The target is a SnoaL-like protein from Actinomycetes, or possibly one domain of it, and the binder is a nanobody.

Target sequence: MTHSTPQITELPKAVTAFLASDATTSPQTTAELFTEQAVVVDDGHTYRGRAAILDWRSGAARAFSYTKTLTSAQQLGAVIEVTERLEGDFPGGRVDLRSSFTLGRNGLIESLTIAAAD

Starting nanobody: QVQLVESGGGMVQPGGSLRLSCAASGFTFSSPGMSWVRRAPGKGPEWVSSIYPRSGNTLYADSVKGRFTISRDNAKNTLYLQMNSLKPEDTALYYCAKLNVFGGGIDLDWGQGTQVTVSS

The two are predicted to dock like this:
């Protein structure tokens, strides 16, 4: 049996800006939240470096409309882990996503892993 | 390149059973959430069931709870839907769907579908 994990009350600015980004946010603005050598793993696909991350955000498909709600945020050592609930017009209507961030120089994101939460 | 190929559809009488299969390739099968979605004649897509990758937790639409079971076999890269106690309203083209989280958004990969027809 485990206890509730401590929540954090404020997220680093780069994390908050990333979570607030959507399809209308400039891919360049989003890519600038990352260090030059940052790594994103999104659903098992790896994007290394700011240029690849820019391409990752530029290729987003707009097949569905949905809202995102932050449901938890916690810090586990150097990792900031958040869970978001996405609800919308896609099949199933709901998916929970876990995002794990680490920060590097100047408060920019050094690593990000996004996967379906349990 | 993602490929999803559904099979196992057919005609059955009300109360019958079918097992659908979805052969997957072009991605690490164990990583994404997977879903079954159906389209009845003249209607839009209706979500049926999902299975989560790590926990194996399953979700079902209210209309199929207790009658349908989703499962996956990661060694065979295959998703299944066991459909029992079939009703005429289950008649539809059934699709296997892979949920993609891409650029902070959502997209799906779909198969071609397999037809299920439930009639007397």
């Amino acid at each position: 049996m485990t206890h509730s994990t401590p929540q954090i009350t404020e997220l680093p600015k780069a994390v908050t800006a990333f979570l607030a980004s959507d399809a209308t946010t400039s891919p360049q603005t989003t890519a600038e939240l990352f260090t030059e050598q940052a790594v994103v793993v999104d659903d098992g696909h790896t994007y290394r470096g700011r240029a690849a991350i820019l391409d990752w955000r530029s290729g987003a498909a707009r097949a569905f409309s949905y809202t995102k709600t932050l449901t938890s945020a916690q810090q586990l050592g150097a990792v900031i882990e958040v869970t978001e609930r996405l609800e919308g017009d896609f099949p199933g209507g709901r998916v929970d996503l876990r995002s794990s961030f680490t920060l590097g120089r100047n408060g920019l994101i050094e690593s990000l892993t996004i996967a379906a939460a349990d | 390149q993602v490929q999803l190929v559904e099979s196992g559809g057919g005609m059955v009488q009300p109360g019958g059973s079918l097992r659908l299969s979805c052969a997957a390739s072009g991605f690490t099968f164990s990583s994404p959430g997977m879903s079954w979605v159906r389209r009845a004649p003249g209607k839009g897509p209706e979500w049926v069931s999902s299975i989560y990758p790590r926990s194996g937790n399953t979700l079902y639409a209210d209309s199929v709870k207790g009658r349908f079971t989703i499962s996956r076999d990661n060694a065979k890269n295959t998703l299944y839907l066991q459909m029992n106690s079939l009703k005429p309203e289950d008649t539809a083209l059934y699709y296997c769907a892979k949920l993609n989280v891409f650029g902070g958004g959502i997209d799906l990969d779909w198969g071609q579908g397999t037809q299920v027809t439930v009639s007397s």

The site spans helix, strand and loop. It combines the target's acidic D42, D43 and D118 with a hydrophobic surface that includes F64, Y66, F90, P91, L97 and I114. Numbering runs sequentially along each chain and follows no antibody scheme. Every structure and binding effect described here is computed, not measured.

Is binding lost with F102H? In the binder's CDR3, F102 rests on target G59 and A60 and makes a backbone hydrogen bond to D42.

Prediction: No, it's preserved. Histidine only grazes target D42, W56, A60 and A61, and binder P53 leaves target A116, so the phenyl ring seems dispensable. With nothing gained, the starting design stays.

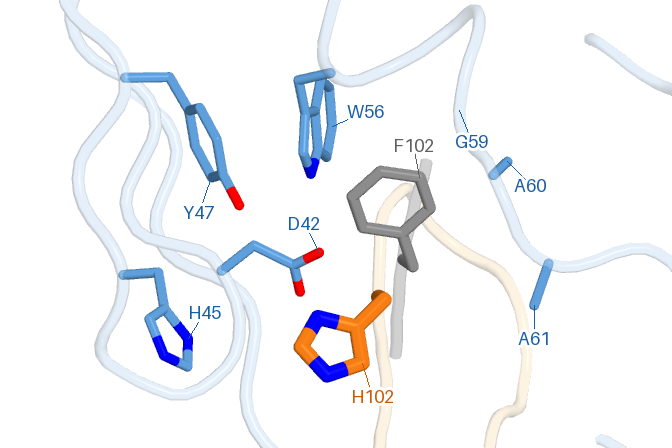
F102H, with the old side chain in gray, the new one in orange and target residues, including D42, W56 and A60, in blue. These views use one predicted model apiece and draw its polar contacts as dashes; the text counts only contacts that most of the models share.

Were the binder to carry L99A/F102D, how would it fare? Its CDR3 residue L99 lies against target V95, and F102 against G59 and A60.

Prediction: Likely worse than the starting design, with no reliable pose. Trimming the leucine may cost hydrophobic contact, and aspartate may be repelled by target D42, but the effects cannot be separated.

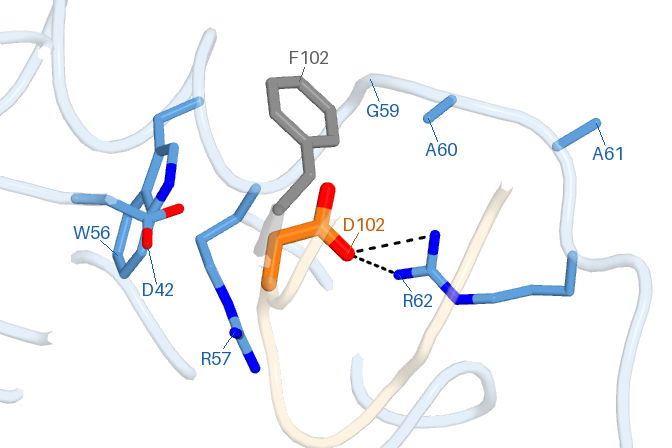
F102D near target D42, R57, G59 and A60.

Would F102V/G105S hurt how this binder sticks? These CDR3 residues make backbone hydrogen bonds, F102 to target D42 and G105 to target Y66.

Prediction: Yes, it's expected to hurt. The variant cannot be placed with confidence, so contacts do not explain the loss, and neither mutation can be blamed alone.

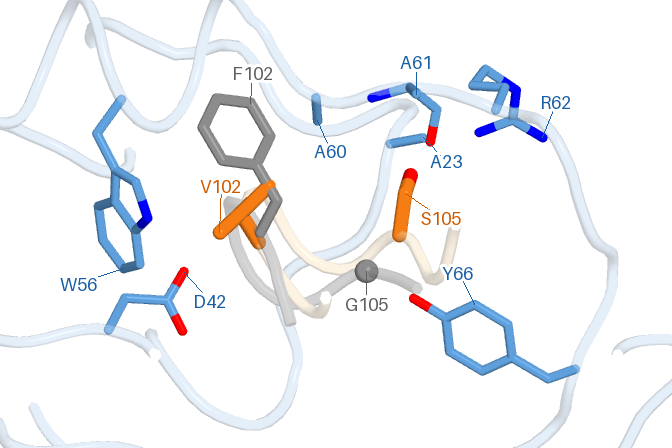
F102V/G105S laid onto the earlier design's pose, beside target D42, A61 and Y66.

Should I prioritize L108K when choosing which binders to make? L108, late in CDR3, sits against target F64 and P91.

Prediction: No, deprioritize it; computed binding falls. No dependable pose emerges, but a charged lysine is probably a poor match for these nonpolar rings.

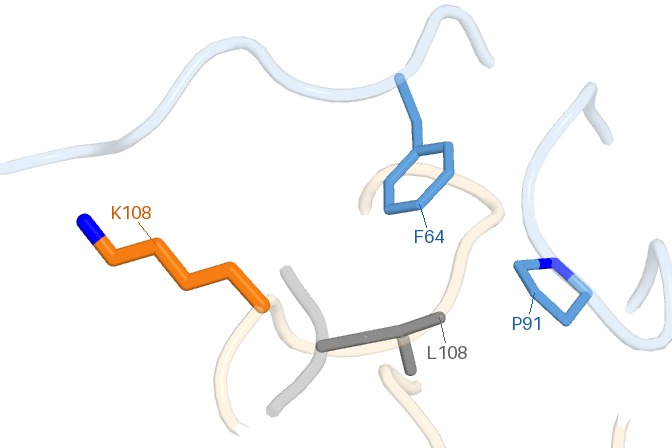
L108K laid onto the earlier design's pose, beside target F64 and P91.

Is binding lost with L108F? This replaces the same leucine on target F64 and P91.

Prediction: No, modelled binding improves, and this becomes the best design so far. Phenylalanine keeps those partners and reaches target F90, suggesting that a broad ring covers the aromatic patch better. Elsewhere, binder V101 gains packing and a backbone hydrogen bond with target D43, while binder P53 leaves target A116 and binder G104 loses its bond to target Y66.

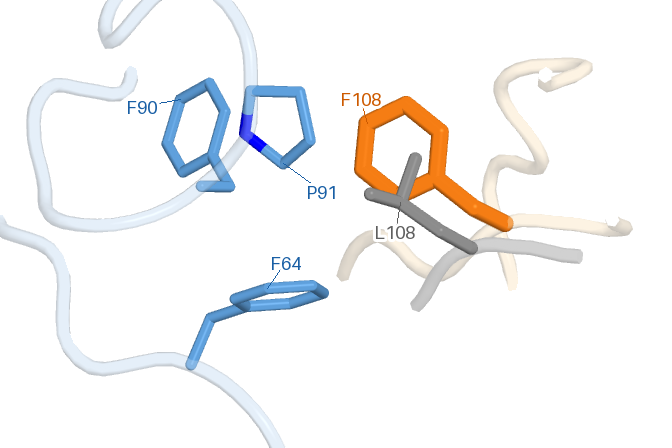
L108F with target F64, F90 and P91.

Were the binder to carry F108D, how would it compare with the best design so far? F108 contacts target F64, F90 and P91.

Prediction: Likely far worse, and its placement is uncertain. Aspartate removes the ring and brings a charge that is costly to bury. Together with the lysine result, this suggests the patch rejects either charge.

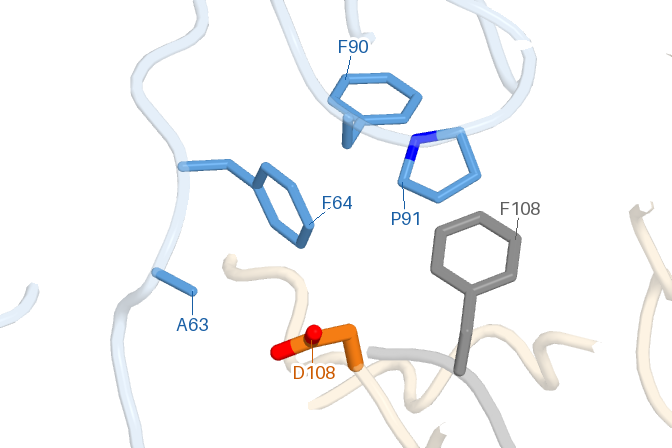
F108D with target A63, F64, F90 and P91.

Would D107F hurt binding? In CDR3, D107 leans on target A61.

Prediction: Yes, it's predicted to hurt badly. There is no trustworthy pose, and the modest original contact does not explain so large a drop. The aspartate may support the loop's shape, or the ring may not fit.

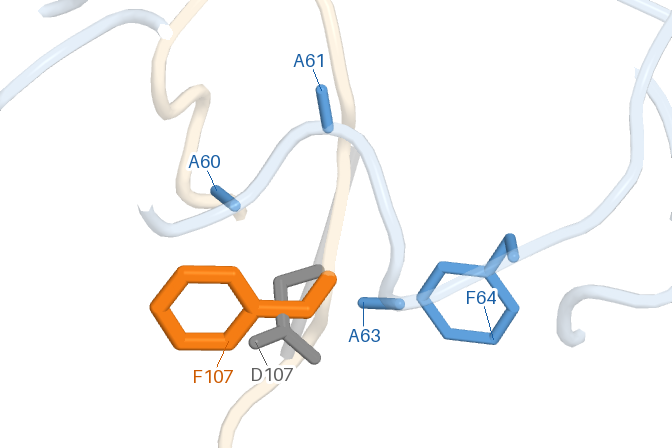
D107F near target A60, A61, A63 and F64.

Should I prioritize S50N/G105I? S50, in CDR2, has no consistent contact with the target, and G105 now only brushes target Y66.

Prediction: No, deprioritize it; expected binding falls, and the pose is unresolved. A branched isoleucine could strain CDR3, or asparagine could disturb the nanobody itself, but this pair does not distinguish the two.

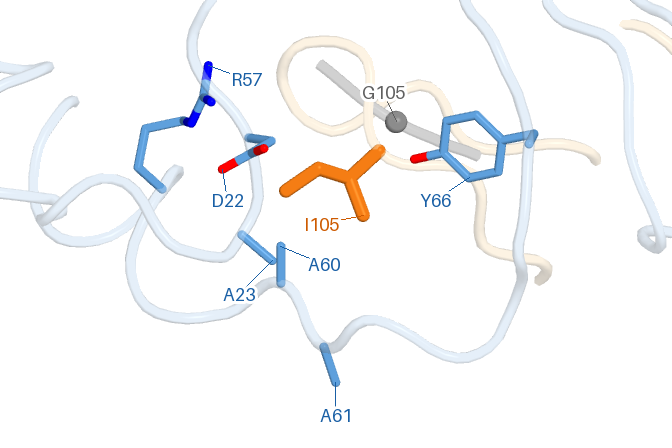
G105I near target D22, R57, A61 and Y66.

Is binding lost with G104Y? G104, in the middle of CDR3, lightly touches target D42, W56, R57, Y66, L97 and I114.

Prediction: Yes, computed binding declines sharply, with no convincing pose. The glycine is closely surrounded by the target, so a tyrosine probably has too little room.

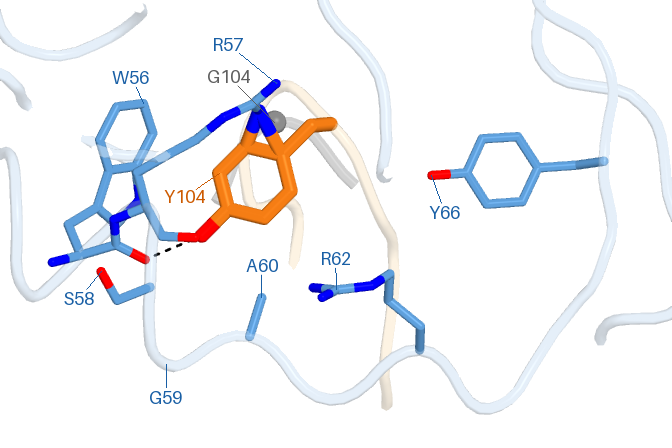
G104Y with target W56, R57, A60 and Y66.

Were the binder to carry G105K, how would it fare? The glycine offers only faint contact with target Y66.

Prediction: Likely worse than the best design so far. Lysine settles against target A60, and binder G104 regains its backbone hydrogen bond to target Y66. These gains do not explain the decline, though a positive charge near target R57 may be unfavorable.

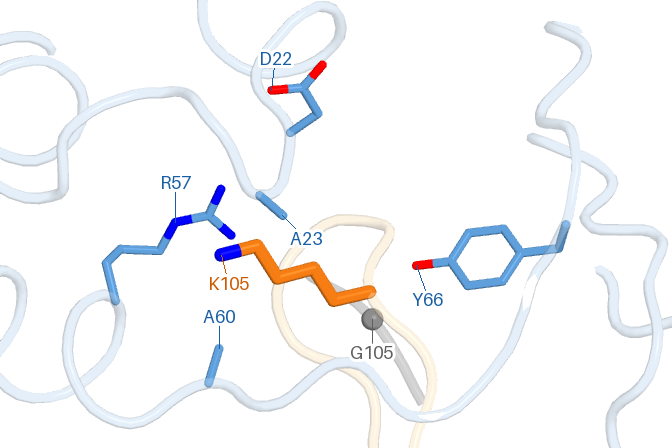
G105K near target D22, R57, A60 and Y66.

Would V101L/G105Q hurt how the binder sticks? In CDR3, V101 packs against target D43, L97 and I114 and makes a backbone hydrogen bond to D43, while G105 skims target Y66.

Prediction: No, it should help, actually, and both mutations are carried forward. Leucine keeps the valine's contacts, while glutamine meets target A61 and hydrogen bonds to Y66. Binder G104 adds a backbone bond to target D42, and binder I106 gains contact with target F64. A neutral amide may suit the tyrosine, and leucine may fill its space better, but neither is tested alone.

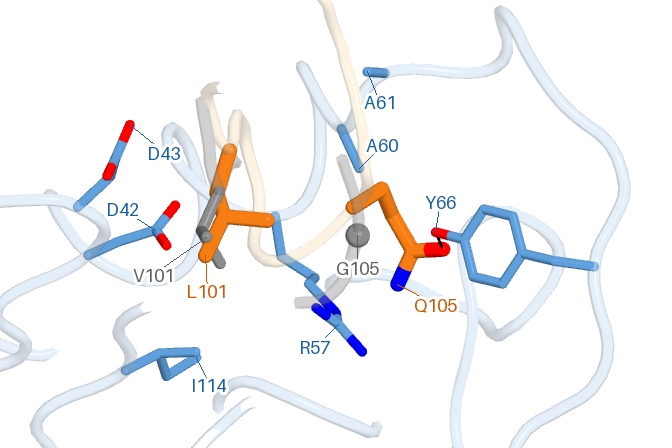
V101L/G105Q with target D42, D43, A61, Y66 and I114.

Should I prioritize F102V in this background? F102 now lies on target G59 and A60, with a hydrogen bond between its backbone and that of target A61.

Prediction: Yes, prioritize it; modelled binding rises, and the mutation is kept. Valine retains the backbone bond and moves its packing to A61, so a compact side chain may sit more comfortably here. The earlier loss with F102V/G105S may therefore reflect the serine or the different background.

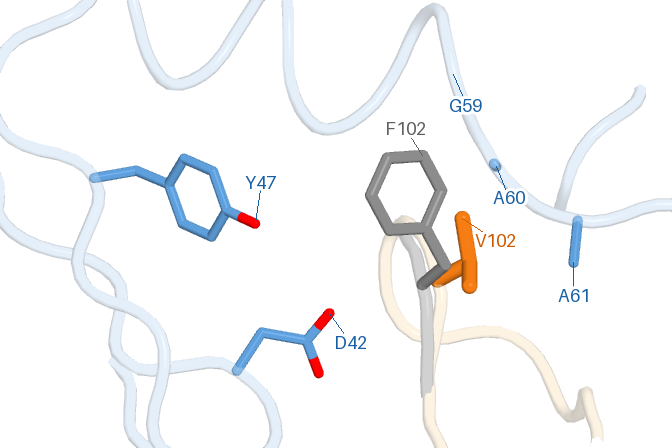
F102V beside target D42, G59, A60 and A61.

Is binding lost with G33R? G33, in CDR1, makes no lasting contact with the target.

Prediction: No, a gain is expected, and G33R joins the best design so far. Arginine forms a salt bridge with target D118 and a hydrogen bond to the backbone of target R94, probably bridging a gap that glycine cannot. In CDR2, P53 now packs against D118, and R54 and S55 give up their backbone bonds to it as R54 bonds to D118's own backbone. Binder I106 also reaches target V95.

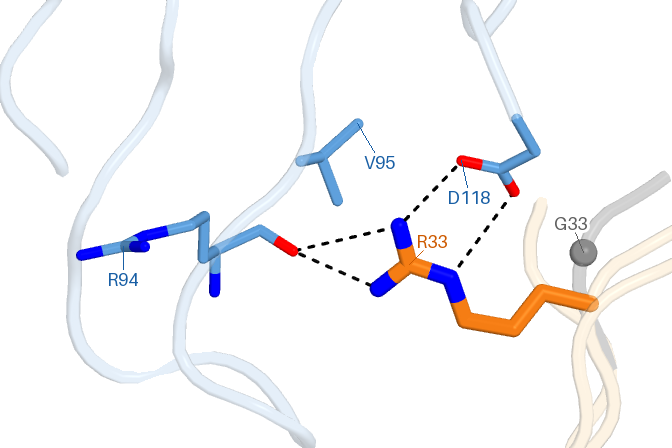
G33R with target R94, V95 and D118.

Were the binder to carry G104L, how would it fare? G104 now makes a backbone hydrogen bond to target D42.

Prediction: Likely far worse than the best design so far, with no settled pose. Despite the hydrophobic residues nearby, leucine may crowd the site or prevent a backbone turn that comes easily to glycine.

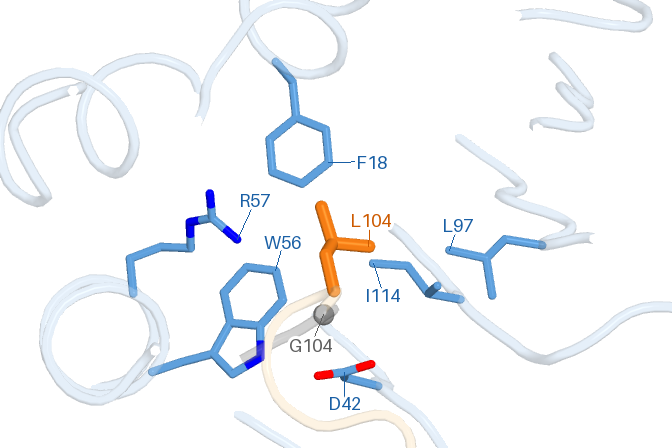
G104L among target F18, D42, W56, L97 and I114.

Would G104H hurt binding? It replaces the same glycine, whose backbone bonds to target D42.

Prediction: Yes, it's predicted to hurt. Histidine keeps that bond, presses against target F18, W56 and I114, and hydrogen bonds to E84. Binder V102 gains contact with target A60, while binder Q105 loses contact with target D22. The added contacts apparently do not repay the cost of fitting a polar ring into this space.

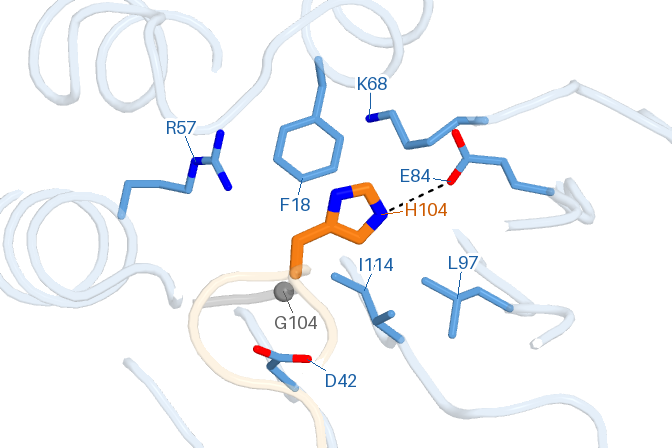
G104H among target F18, D42, E84 and I114.

Should I prioritize R33E/Y52F? R33 bonds to the backbone of target R94 and pairs with target D118, against which Y52 of CDR2 also rests.

Prediction: No, deprioritize it; computed binding falls. Glutamate scarcely reaches target V95, and phenylalanine only brushes D118. Binder R54 trades its bond to the D118 backbone for a salt bridge, and R54 and S55 regain their backbone bonds to that residue. Reversing the charge near an aspartate is a plausible cause, though losing the tyrosine hydroxyl may contribute.

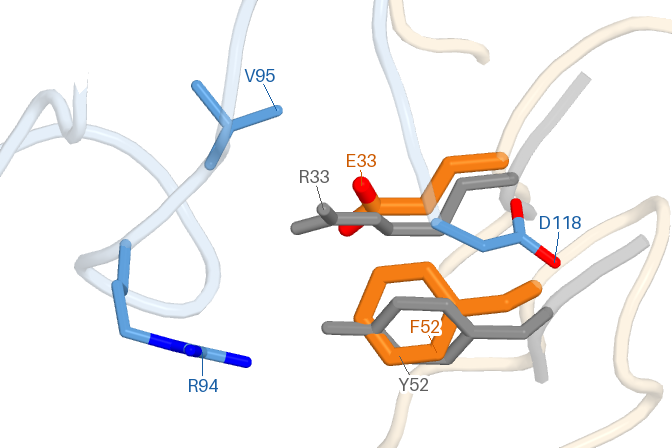
R33E/Y52F with target R94, V95 and D118.

Is binding lost with L101Y? L101 nestles against target D43, L97, I114 and A115, with a backbone hydrogen bond to D43.

Prediction: Yes, modelled binding declines steeply. Tyrosine keeps only the packing with D43 and L97, and binder R54 loses its bond to the backbone of target D118. The long, polar-tipped ring is probably too large for a space that accepts valine or leucine.

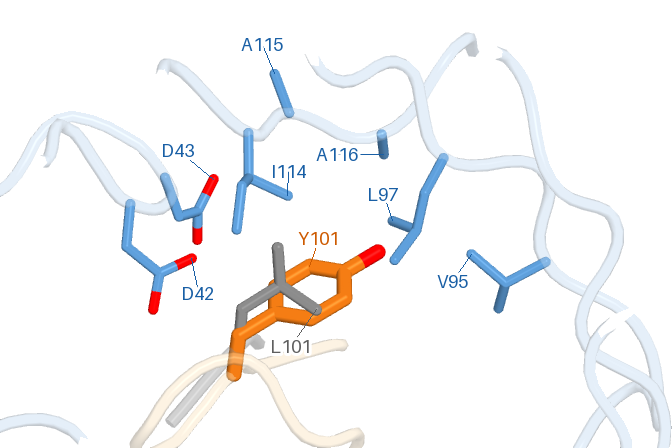
L101Y with target D43, L97, I114 and A115.

Which design ranks best overall? It carries G33R/V101L/F102V/G105Q/L108F, has a confidently modelled interface, and is predicted to bind far better than the start.

Final nanobody: QVQLVESGGGMVQPGGSLRLSCAASGFTFSSPRMSWVRRAPGKGPEWVSSIYPRSGNTLYADSVKGRFTISRDNAKNTLYLQMNSLKPEDTALYYCAKLNLVGGQIDFDWGQGTQVTVSS

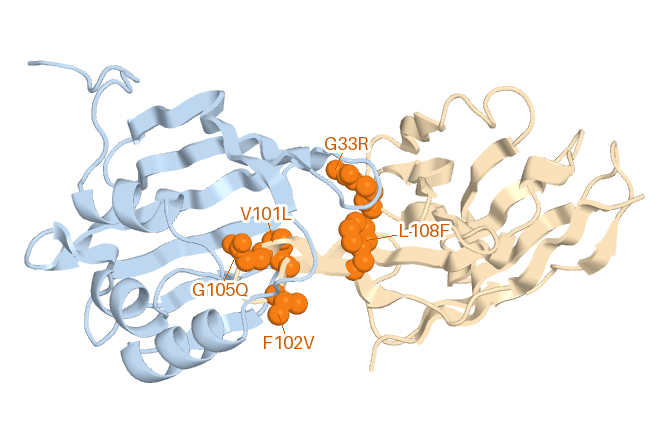
The whole final complex, with the target in pale blue, the binder in pale orange and the side chains that differ from the start as orange spheres.

What does this target want from a binder? The predictions favor an interface carried by CDR3, with hydrophobic side chains sized to their surroundings. That means an aromatic ring at binder position 108 for target F64, F90 and P91, an aliphatic residue at 101 for target L97 and I114, and, in the final loop, a compact valine at 102. Binder L99 and I106 extend this packing, and framework V37, W47 and W110 gather around target P91, though none of these is varied alone.

Among polar contacts, the predictions favor backbone hydrogen bonds from binder positions 101 to 104 to target D42, D43, R57 and A61, with glycine kept at 104. They also favor arginine at binder position 33, facing target D118, and retaining binder D107. Glutamine at 105 offers a bond to target Y66, although its benefit appears only together with V101L.

They argue against bulk at binder position 104, even when it adds contacts, and against tyrosine at 101, lysine at 105, phenylalanine at 107, either charge at 108 and probably an acidic residue at 33.